Side-chain replacements in a nanobody against a plasmid maintenance system killer protein

An exposed phenylalanine on a strand near the N terminus marks the site studied here on the target, a plasmid maintenance system killer protein from Lactobacillales. Acidic side chains surround it, and a neighbouring helix presents a valine, a threonine and a lysine. The binder is a 117-residue nanobody, numbered sequentially along its chain and not by an antibody scheme. All structures and effects on binding are computed, not measured.

Target sequence: MEYFGETVKLTKVLNDARLRVKKFGSDHSKRIGQRLSEFESASTLDDISRLPPARLHPLHGNYDNHFAVDVGPNWRMIIEGYDRFDELTTKPADAVTIVIVKIEDYH

Starting nanobody sequence: QLQLVESGGGLVQAGGSMRLSCAASGFIADYEMGWHRQAPGKQRELVAKIIRRIPRYDDSVKGRFTISRDNTKNTVYLQMNSLKVEDTAVYYCAAEDFSWDDDSLYWGQGTQVTVSS

The predicted pose of the binder on its target:
Amino acid sequence: MEYFGETVKLTKVLNDARLRVKKFGSDHSKRIGQRLSEFESASTLDDISRLPPARLHPLHGNYDNHFAVDVGPNWRMIIEGYDRFDELTTKPADAVTIVIVKIEDYH
Amino acid sequence: QLQLVESGGGLVQAGGSMRLSCAASGFIADYEMGWHRQAPGKQRELVAKIIRRIPRYDDSVKGRFTISRDNTKNTVYLQMNSLKVEDTAVYYCAAEDFSWDDDSLYWGQGTQVTVSS
Repeated sequence: MEYFGETVKLTKVLNDARLRVKKFGSDHSKRIGQRLSEFESASTLDDISRLPPARLHPLHGNYDNHFAVDVGPNWRMIIEGYDRFDELTTKPADAVTIVIVKIEDYH
Repeated sequence: QLQLVESGGGLVQAGGSMRLSCAASGFIADYEMGWHRQAPGKQRELVAKIIRRIPRYDDSVKGRFTISRDNTKNTVYLQMNSLKVEDTAVYYCAAEDFSWDDDSLYWGQGTQVTVSS
């Protein structure tokens, strides 16, 4: 799947391991890199594991229509999936493009 | 260094349509492209942006404006429909490079859009 950040700054961080280490630290940078590699290799979001370490799951409330994956203890990557028509989808099997919205410590 | 030139602005009646174009001097595929506007006495505000092929809109223009890009022509468009007097502003094309360390943000000179009742 293709992936990129919702903002230019986040996309720069996703594209550069040095910037990831600077922003998130070495351990989180490594785990973020693993998630991004999994996205790149997957055909759809449905190919991403619901089990640890990725633990893909839907979000609700303020992040309705979003998913998360884990990038370390108490850290998550919040994402949106887009279908082949570039429309937002909540069906993992239809999602072929990933937009990373935020990487955060959520405790 | 990326140069941006806007065109297509002018006078239009409320309820009308207008298409703005932004020609870039180089390849734009690795840029977030956007349109901002500044009304007299107000701060410049984001109208629409597009990173790769996924657009984002300010709530005030959602459903009325459409941003698009043609990377083969190094051009970004803003289709503005159902124009309102409050859309009157100078519209600026913007490009932000998301590939490297520089916080490079490039602006055009702007094009005036005037919506009359």

In the starting design, the nanobody's CDR2 loop sets Ile51, Arg52 and Ile54 against target Phe4, while its Arg52, Arg53 and Arg56 pair with the surrounding acids. Glu32 of CDR1 rests on target Val8, and CDR3 meets the target helix at Val8, Thr11 and Lys12. Each step alters the current lead, initially this design, and is judged against it.

W100V appears to improve predicted binding to the target. The CDR3 tryptophan only grazes target Lys12 and Asp16, and valine keeps a light touch on Lys12. A large ring that buries so little surface may be harder to accommodate than a compact side chain, although no new contact accounts for the gain. This variant becomes the current lead.

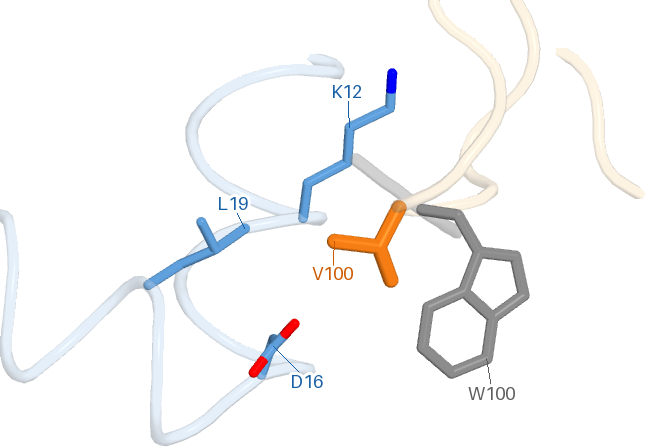
W100V, with the old side chain in gray, the new one in orange and target Lys12, Asp16 and Leu19 in blue. Each close-up shows one of several predicted models, with close polar atoms joined by dashes; the discussion ignores those that don't recur across predictions.

With R52G + V100L, the computed affinity for the target falls sharply. In the current lead, binder Arg52 forms a salt bridge with target Glu2 and lies against Phe4. The variant cannot be placed reliably on the target, so its contacts are unknown. Glycine removes the side chain and may loosen CDR2, a plausible cause, but its effect cannot be separated from that of the leucine.

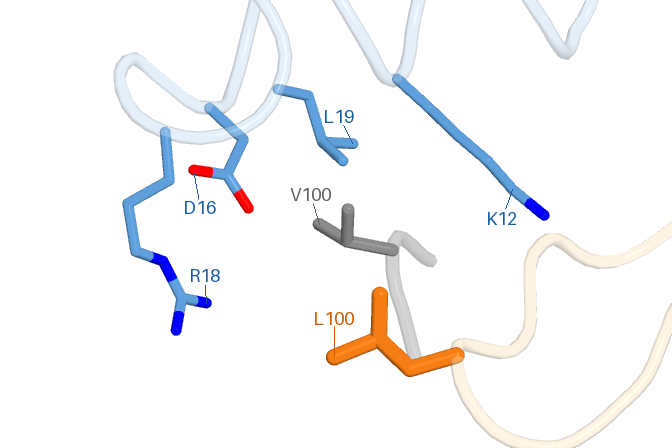
V100L, with the variant laid onto the earlier design's pose beside target Lys12, Asp16, Arg18 and Leu19.

If D102S goes ahead, the current lead is expected to be roughly matched as a binder. This CDR3 position makes a backbone hydrogen bond to target Lys12 with either residue, which suggests that the carboxylate adds little. Asp102 stays in the binder.

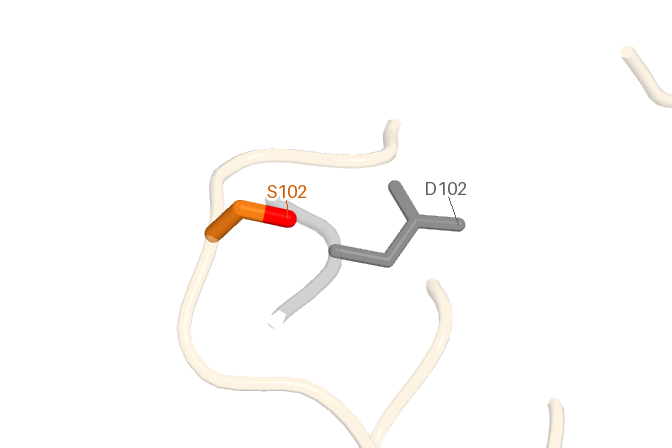
D102S, with no target residue near enough to be drawn.

Modelling suggests that, upon F98H, the binder loses affinity. Phe98 of CDR3 covers Val8 and Thr11 on the target helix, whereas the histidine variant has no dependable predicted placement. The methyl groups of this patch probably suit a nonpolar partner better than a polar imidazole, and the replacement is dropped.

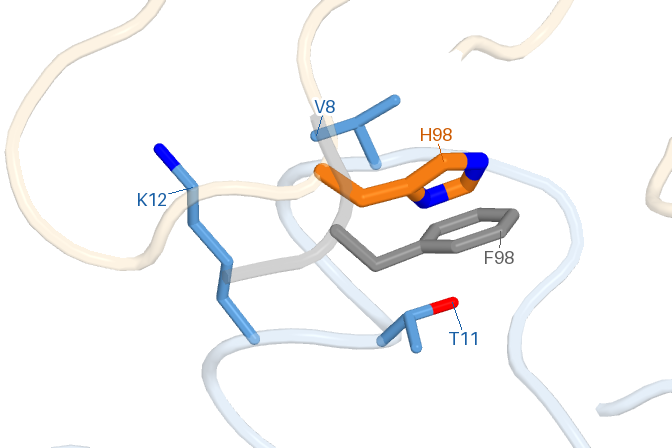
F98H beside target Val8, Thr11 and Lys12.

I54L appears to have little effect on predicted binding. Binder Ile54 sits among target Phe4, Tyr82, Asp86 and Val99, and leucine keeps the hydrophobic partners while exchanging Asp86 for Glu6. Elsewhere, binder Ile51 reaches target Val8, and binder Arg56 loses its hydrogen bond to target Tyr82. These shifts may offset one another, and isoleucine is retained.

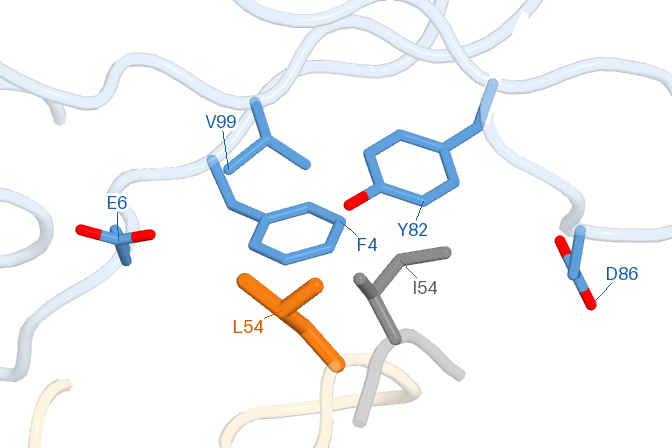
I54L among target Phe4, Glu6, Tyr82, Asp86 and Val99.

With D102T, the modelled affinity stays about where it was. Threonine preserves the backbone hydrogen bond to target Lys12, as serine does, so the position seems to tolerate branching as well as loss of charge. The current lead is unchanged.

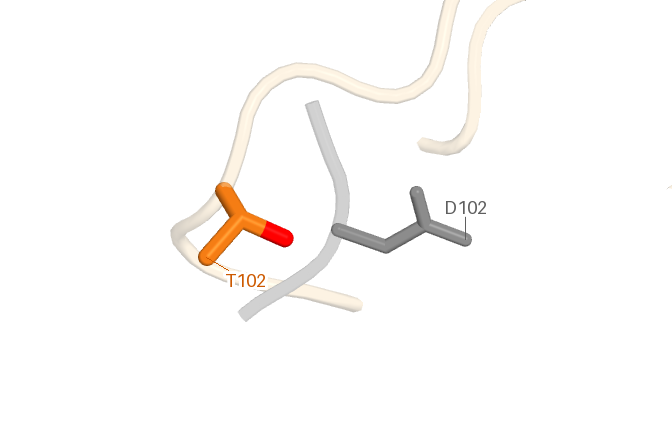
D102T, with no target residue within drawing distance.

If R52A goes ahead, the current lead is predicted to remain the better binder. Alanine still touches target Phe4 but cannot form the salt bridge to Glu2, and binder Ile54 also loses contact with Phe4. A long cationic side chain may therefore both complement the acid and help seat CDR2 around the ring.

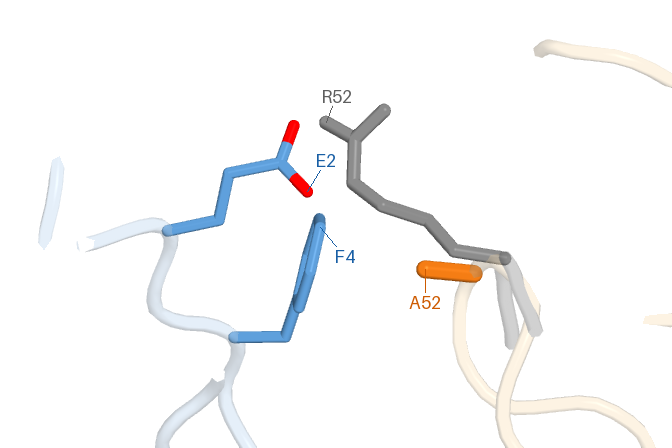
R52A beside target Glu2 and Phe4.

Modelling suggests that R53T costs the binder affinity. Arg53 of CDR2 forms salt bridges with target Glu2 and Asp86, lies along Asp86 and donates a hydrogen bond to Thr97. Threonine offers only a hydrogen bond to Asp86. Being short and neutral, it is presumably unable to span these acids, and the arginine stays.

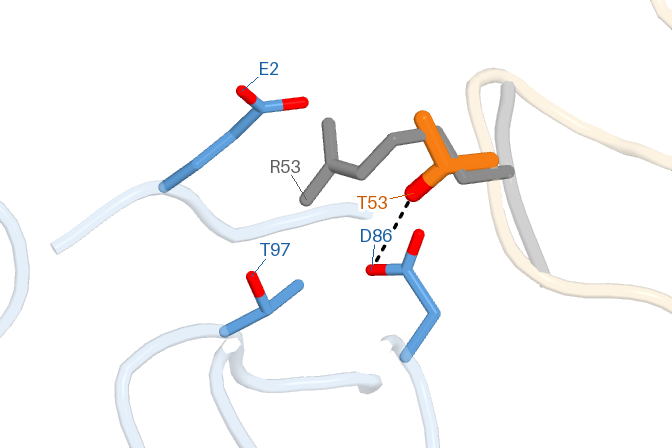
R53T among target Glu2, Asp86 and Thr97.

R52N + S99R appears to impair predicted binding and is not carried forward. Binder Asn52 stays against target Phe4, but the salt bridge to Glu2 becomes an ordinary hydrogen bond. Position 99 in CDR3 makes no consistent contact as either serine or arginine. The lost charge at position 52 is the likelier cause, though this step does not isolate it.

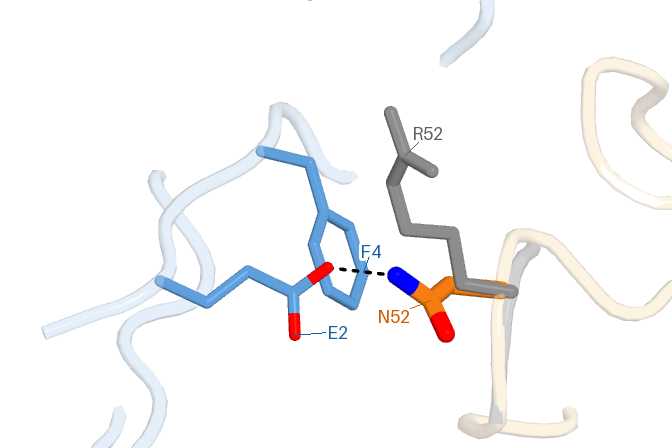
R52N beside target Glu2 and Phe4.

With D103N, the computed affinity is essentially unchanged. The salt bridge from this CDR3 aspartate to target Lys12 gives way to a hydrogen bond from asparagine. A neutral polar partner seems sufficient here, perhaps because water screens the ion pair. The current lead keeps Asp103.

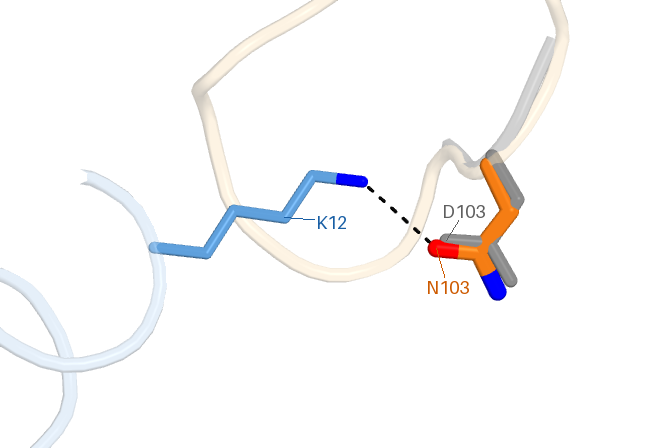
D103N beside target Lys12.

If D97S goes ahead, the current lead is predicted to be outperformed. Binder Asp97 makes a backbone hydrogen bond to target Lys12 in the starting design, but in the current lead it merely brushes Val8 and Lys12. With serine the bond returns, possibly because a small neutral residue lets this acidic CDR3 settle against the helix. The variant becomes the current lead.

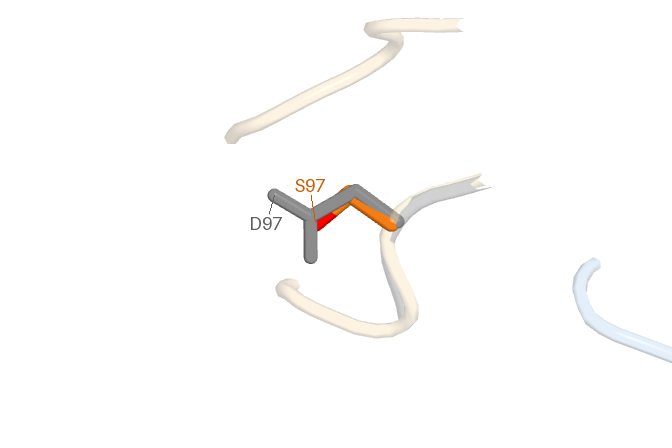
D97S, with no target residue close enough to appear.

Modelling suggests that, upon R52K, the binder gains affinity. Lysine retains the salt bridge to target Glu2 and the contact with Phe4, so the contacts do not explain the difference. Its slimmer, flexible chain may fit beside the ring more easily while still supplying positive charge. Lys52 is carried forward in the binder.

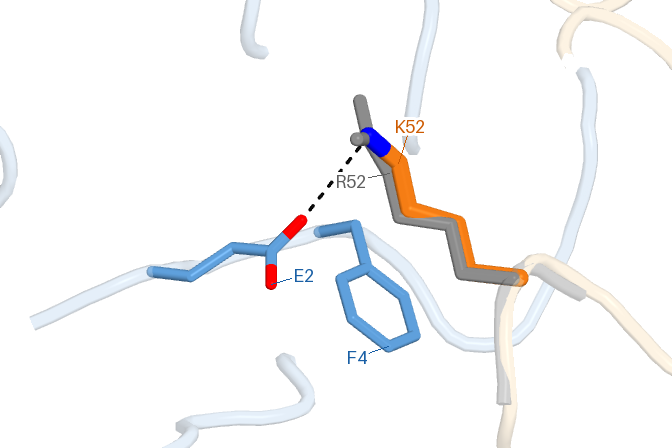
R52K beside target Glu2 and Phe4.

F98L + S99R appears to improve predicted binding, and the pair enters the current lead. Binder Leu98 covers target Val8 and Thr11 as phenylalanine does, and position 99 only skims Lys12 before and after. In CDR2, Ile51 gains contact with target Thr7, while Lys52 loses its salt bridge to target Glu2. Neither replacement can be credited alone, but the helix patch does not seem to require an aromatic ring.

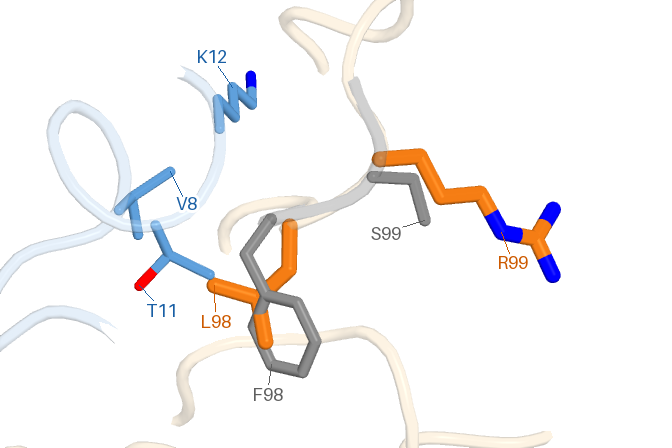
F98L + S99R near target Val8, Thr11 and Lys12.

With E32F, the predicted affinity falls steeply. Glu32 of CDR1 rests on target Val8, and phenylalanine extends that contact to Thr7. Binder Ile51 shifts from target Thr7 to Glu6, and binder Arg99 gains a backbone hydrogen bond to Lys12. However, binder Ile54 and Val100 lose their packing against target Val99 and Lys12, respectively. The ring may unsettle the neighbouring loops, and it is not adopted.

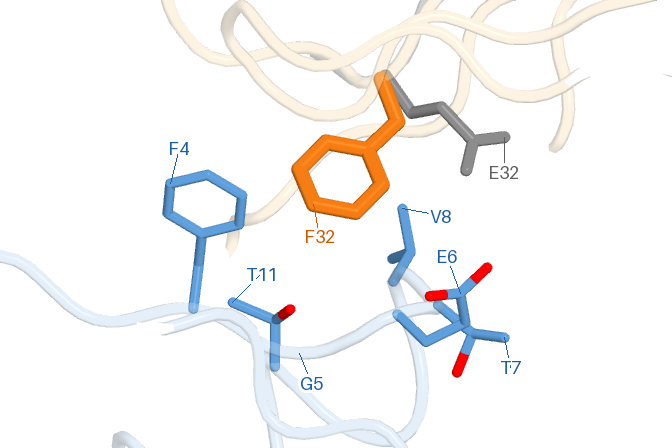
E32F near target Phe4, Gly5, Glu6, Thr7, Val8 and Thr11.

If K52F goes ahead, the current lead is expected to remain the stronger binder. Either side chain lies against target Phe4. Binder Ile51 loses target Thr7, and the easing of a like-charge approach between binder Asp101 and target Asp16 does not evidently compensate. Positive charge at position 52 may suit this acidic surface even without a direct salt bridge.

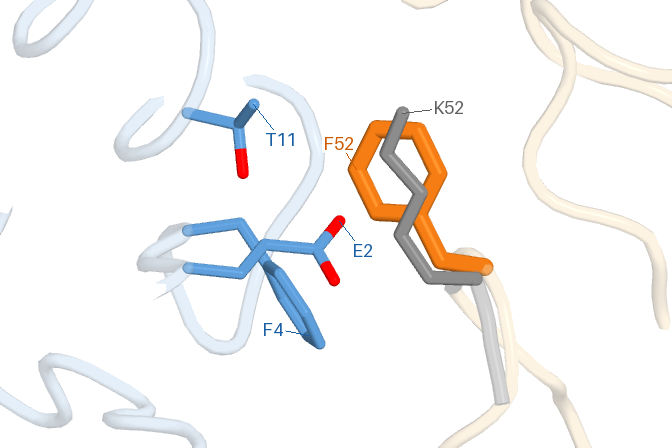
K52F near target Glu2, Phe4 and Thr11.

Modelling suggests that, upon I54M, the binder loses affinity. Methionine meets target Phe4, Tyr82, Asp86 and Val99 just as isoleucine does, so the contacts give no reason. Since leucine is tolerated, the pocket may prefer a compact, branched side chain to a long, flexible one. The binder keeps Ile54.

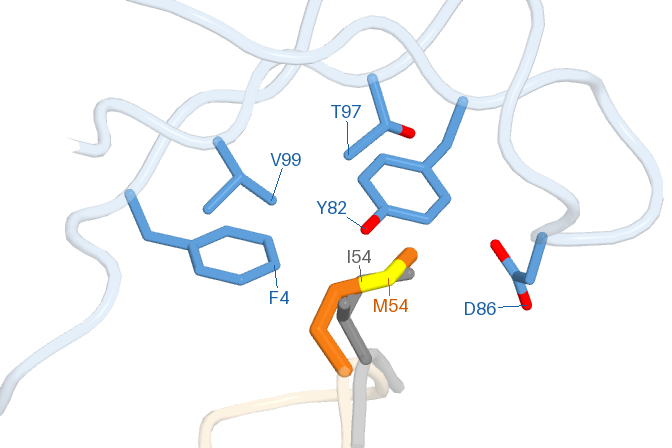
I54M among target Phe4, Tyr82, Asp86, Thr97 and Val99.

K52M + R56M appears to weaken predicted binding and is set aside. The methionines preserve packing against target Phe4 and Glu6, respectively, but binder position 56 gives up its salt bridges to Glu6 and Glu80 and its hydrogen bond to Tyr82. Binder Ile51 also leaves target Thr7, and binder Asp101 moves away from target Asp16. Removing positive charge from CDR2 is the probable cause, with the share of each replacement unresolved.

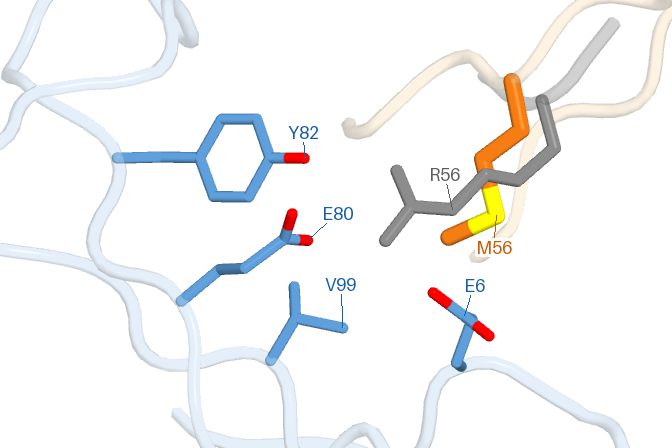
R56M among target Glu6, Glu80, Tyr82 and Val99.

With E32V, the computed affinity falls, and the current lead stands. Valine still touches target Val8, while binder Ile51 moves from target Thr7 to Glu6, as it does with E32F. A hydrophobic residue might seem a natural partner for Val8, but glutamate may better maintain the position of the adjacent CDR2.

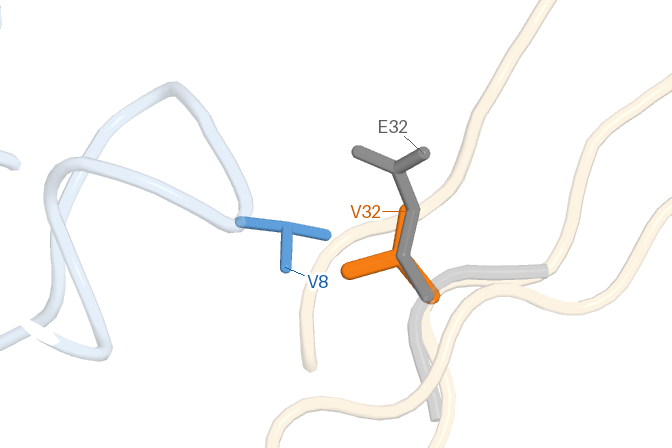
E32V beside target Val8.

If E32I goes ahead, the current lead is predicted to be by far the better binder. Contact with target Val8 persists, binder Ile51 again trades target Thr7 for Glu6, and binder Asp101 draws away from target Asp16. These changes do not explain the size of the loss. Isoleucine and phenylalanine both fare worse than valine, which suggests that nonpolar bulk is poorly accommodated here.

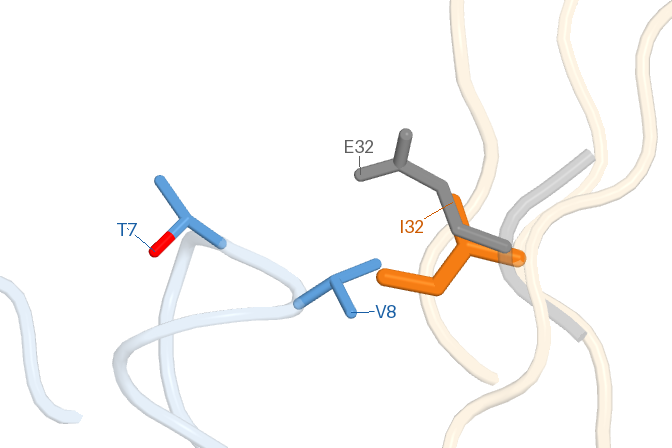
E32I beside target Thr7 and Val8.

The best design overall carries R52K + D97S + F98L + S99R + W100V. It is predicted to bind far better than the starting design, and its interface is modelled with confidence.

Final nanobody sequence: QLQLVESGGGLVQAGGSMRLSCAASGFIADYEMGWHRQAPGKQRELVAKIIKRIPRYDDSVKGRFTISRDNTKNTVYLQMNSLKVEDTAVYYCAAESLRVDDDSLYWGQGTQVTVSS

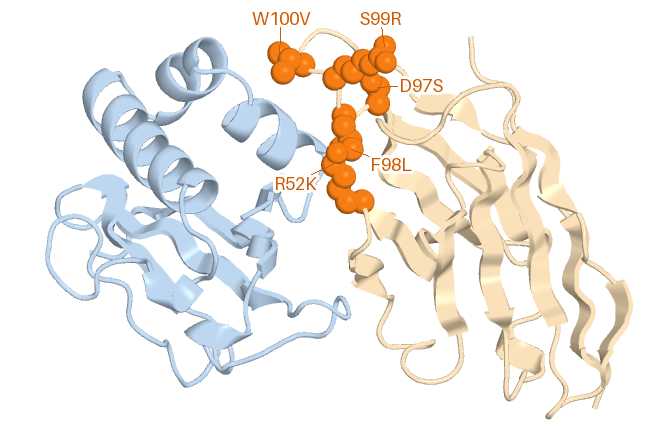
The whole final complex, with the target in pale blue, the binder in pale orange and the side chains that differ from the start as orange spheres.

Against the strands and acids of this target, the predictions favor a positively charged CDR2 with a hydrophobic centre. Binder Arg53 spans target Glu2 and Asp86, binder Arg56 pairs with target Glu6 and Glu80, and binder Lys49 hydrogen bonds to the Glu6 backbone. Around target Phe4, binder Ile51 is joined by a long cationic residue at position 52, with lysine the best of those tried, and a branched aliphatic residue at position 54, either isoleucine or leucine.

Along the target helix, the predictions favor a nonpolar residue at binder position 98 over Val8 and Thr11, a small neutral serine at 97, and valine in place of tryptophan at 100, where it finally rests against target Lys12, Asn15 and Asp16. Binder Asp101 pairs with target Arg18 despite lying near Asp16. Target Lys12 is held by backbone hydrogen bonds from binder positions 97 and 102 and by a polar side chain at 103, and the charge at either 102 or 103 appears dispensable. The changes to avoid, on these predictions, are loss of positive charge from CDR2, methionine at 54, histidine at 98 and hydrophobic replacements for binder Glu32.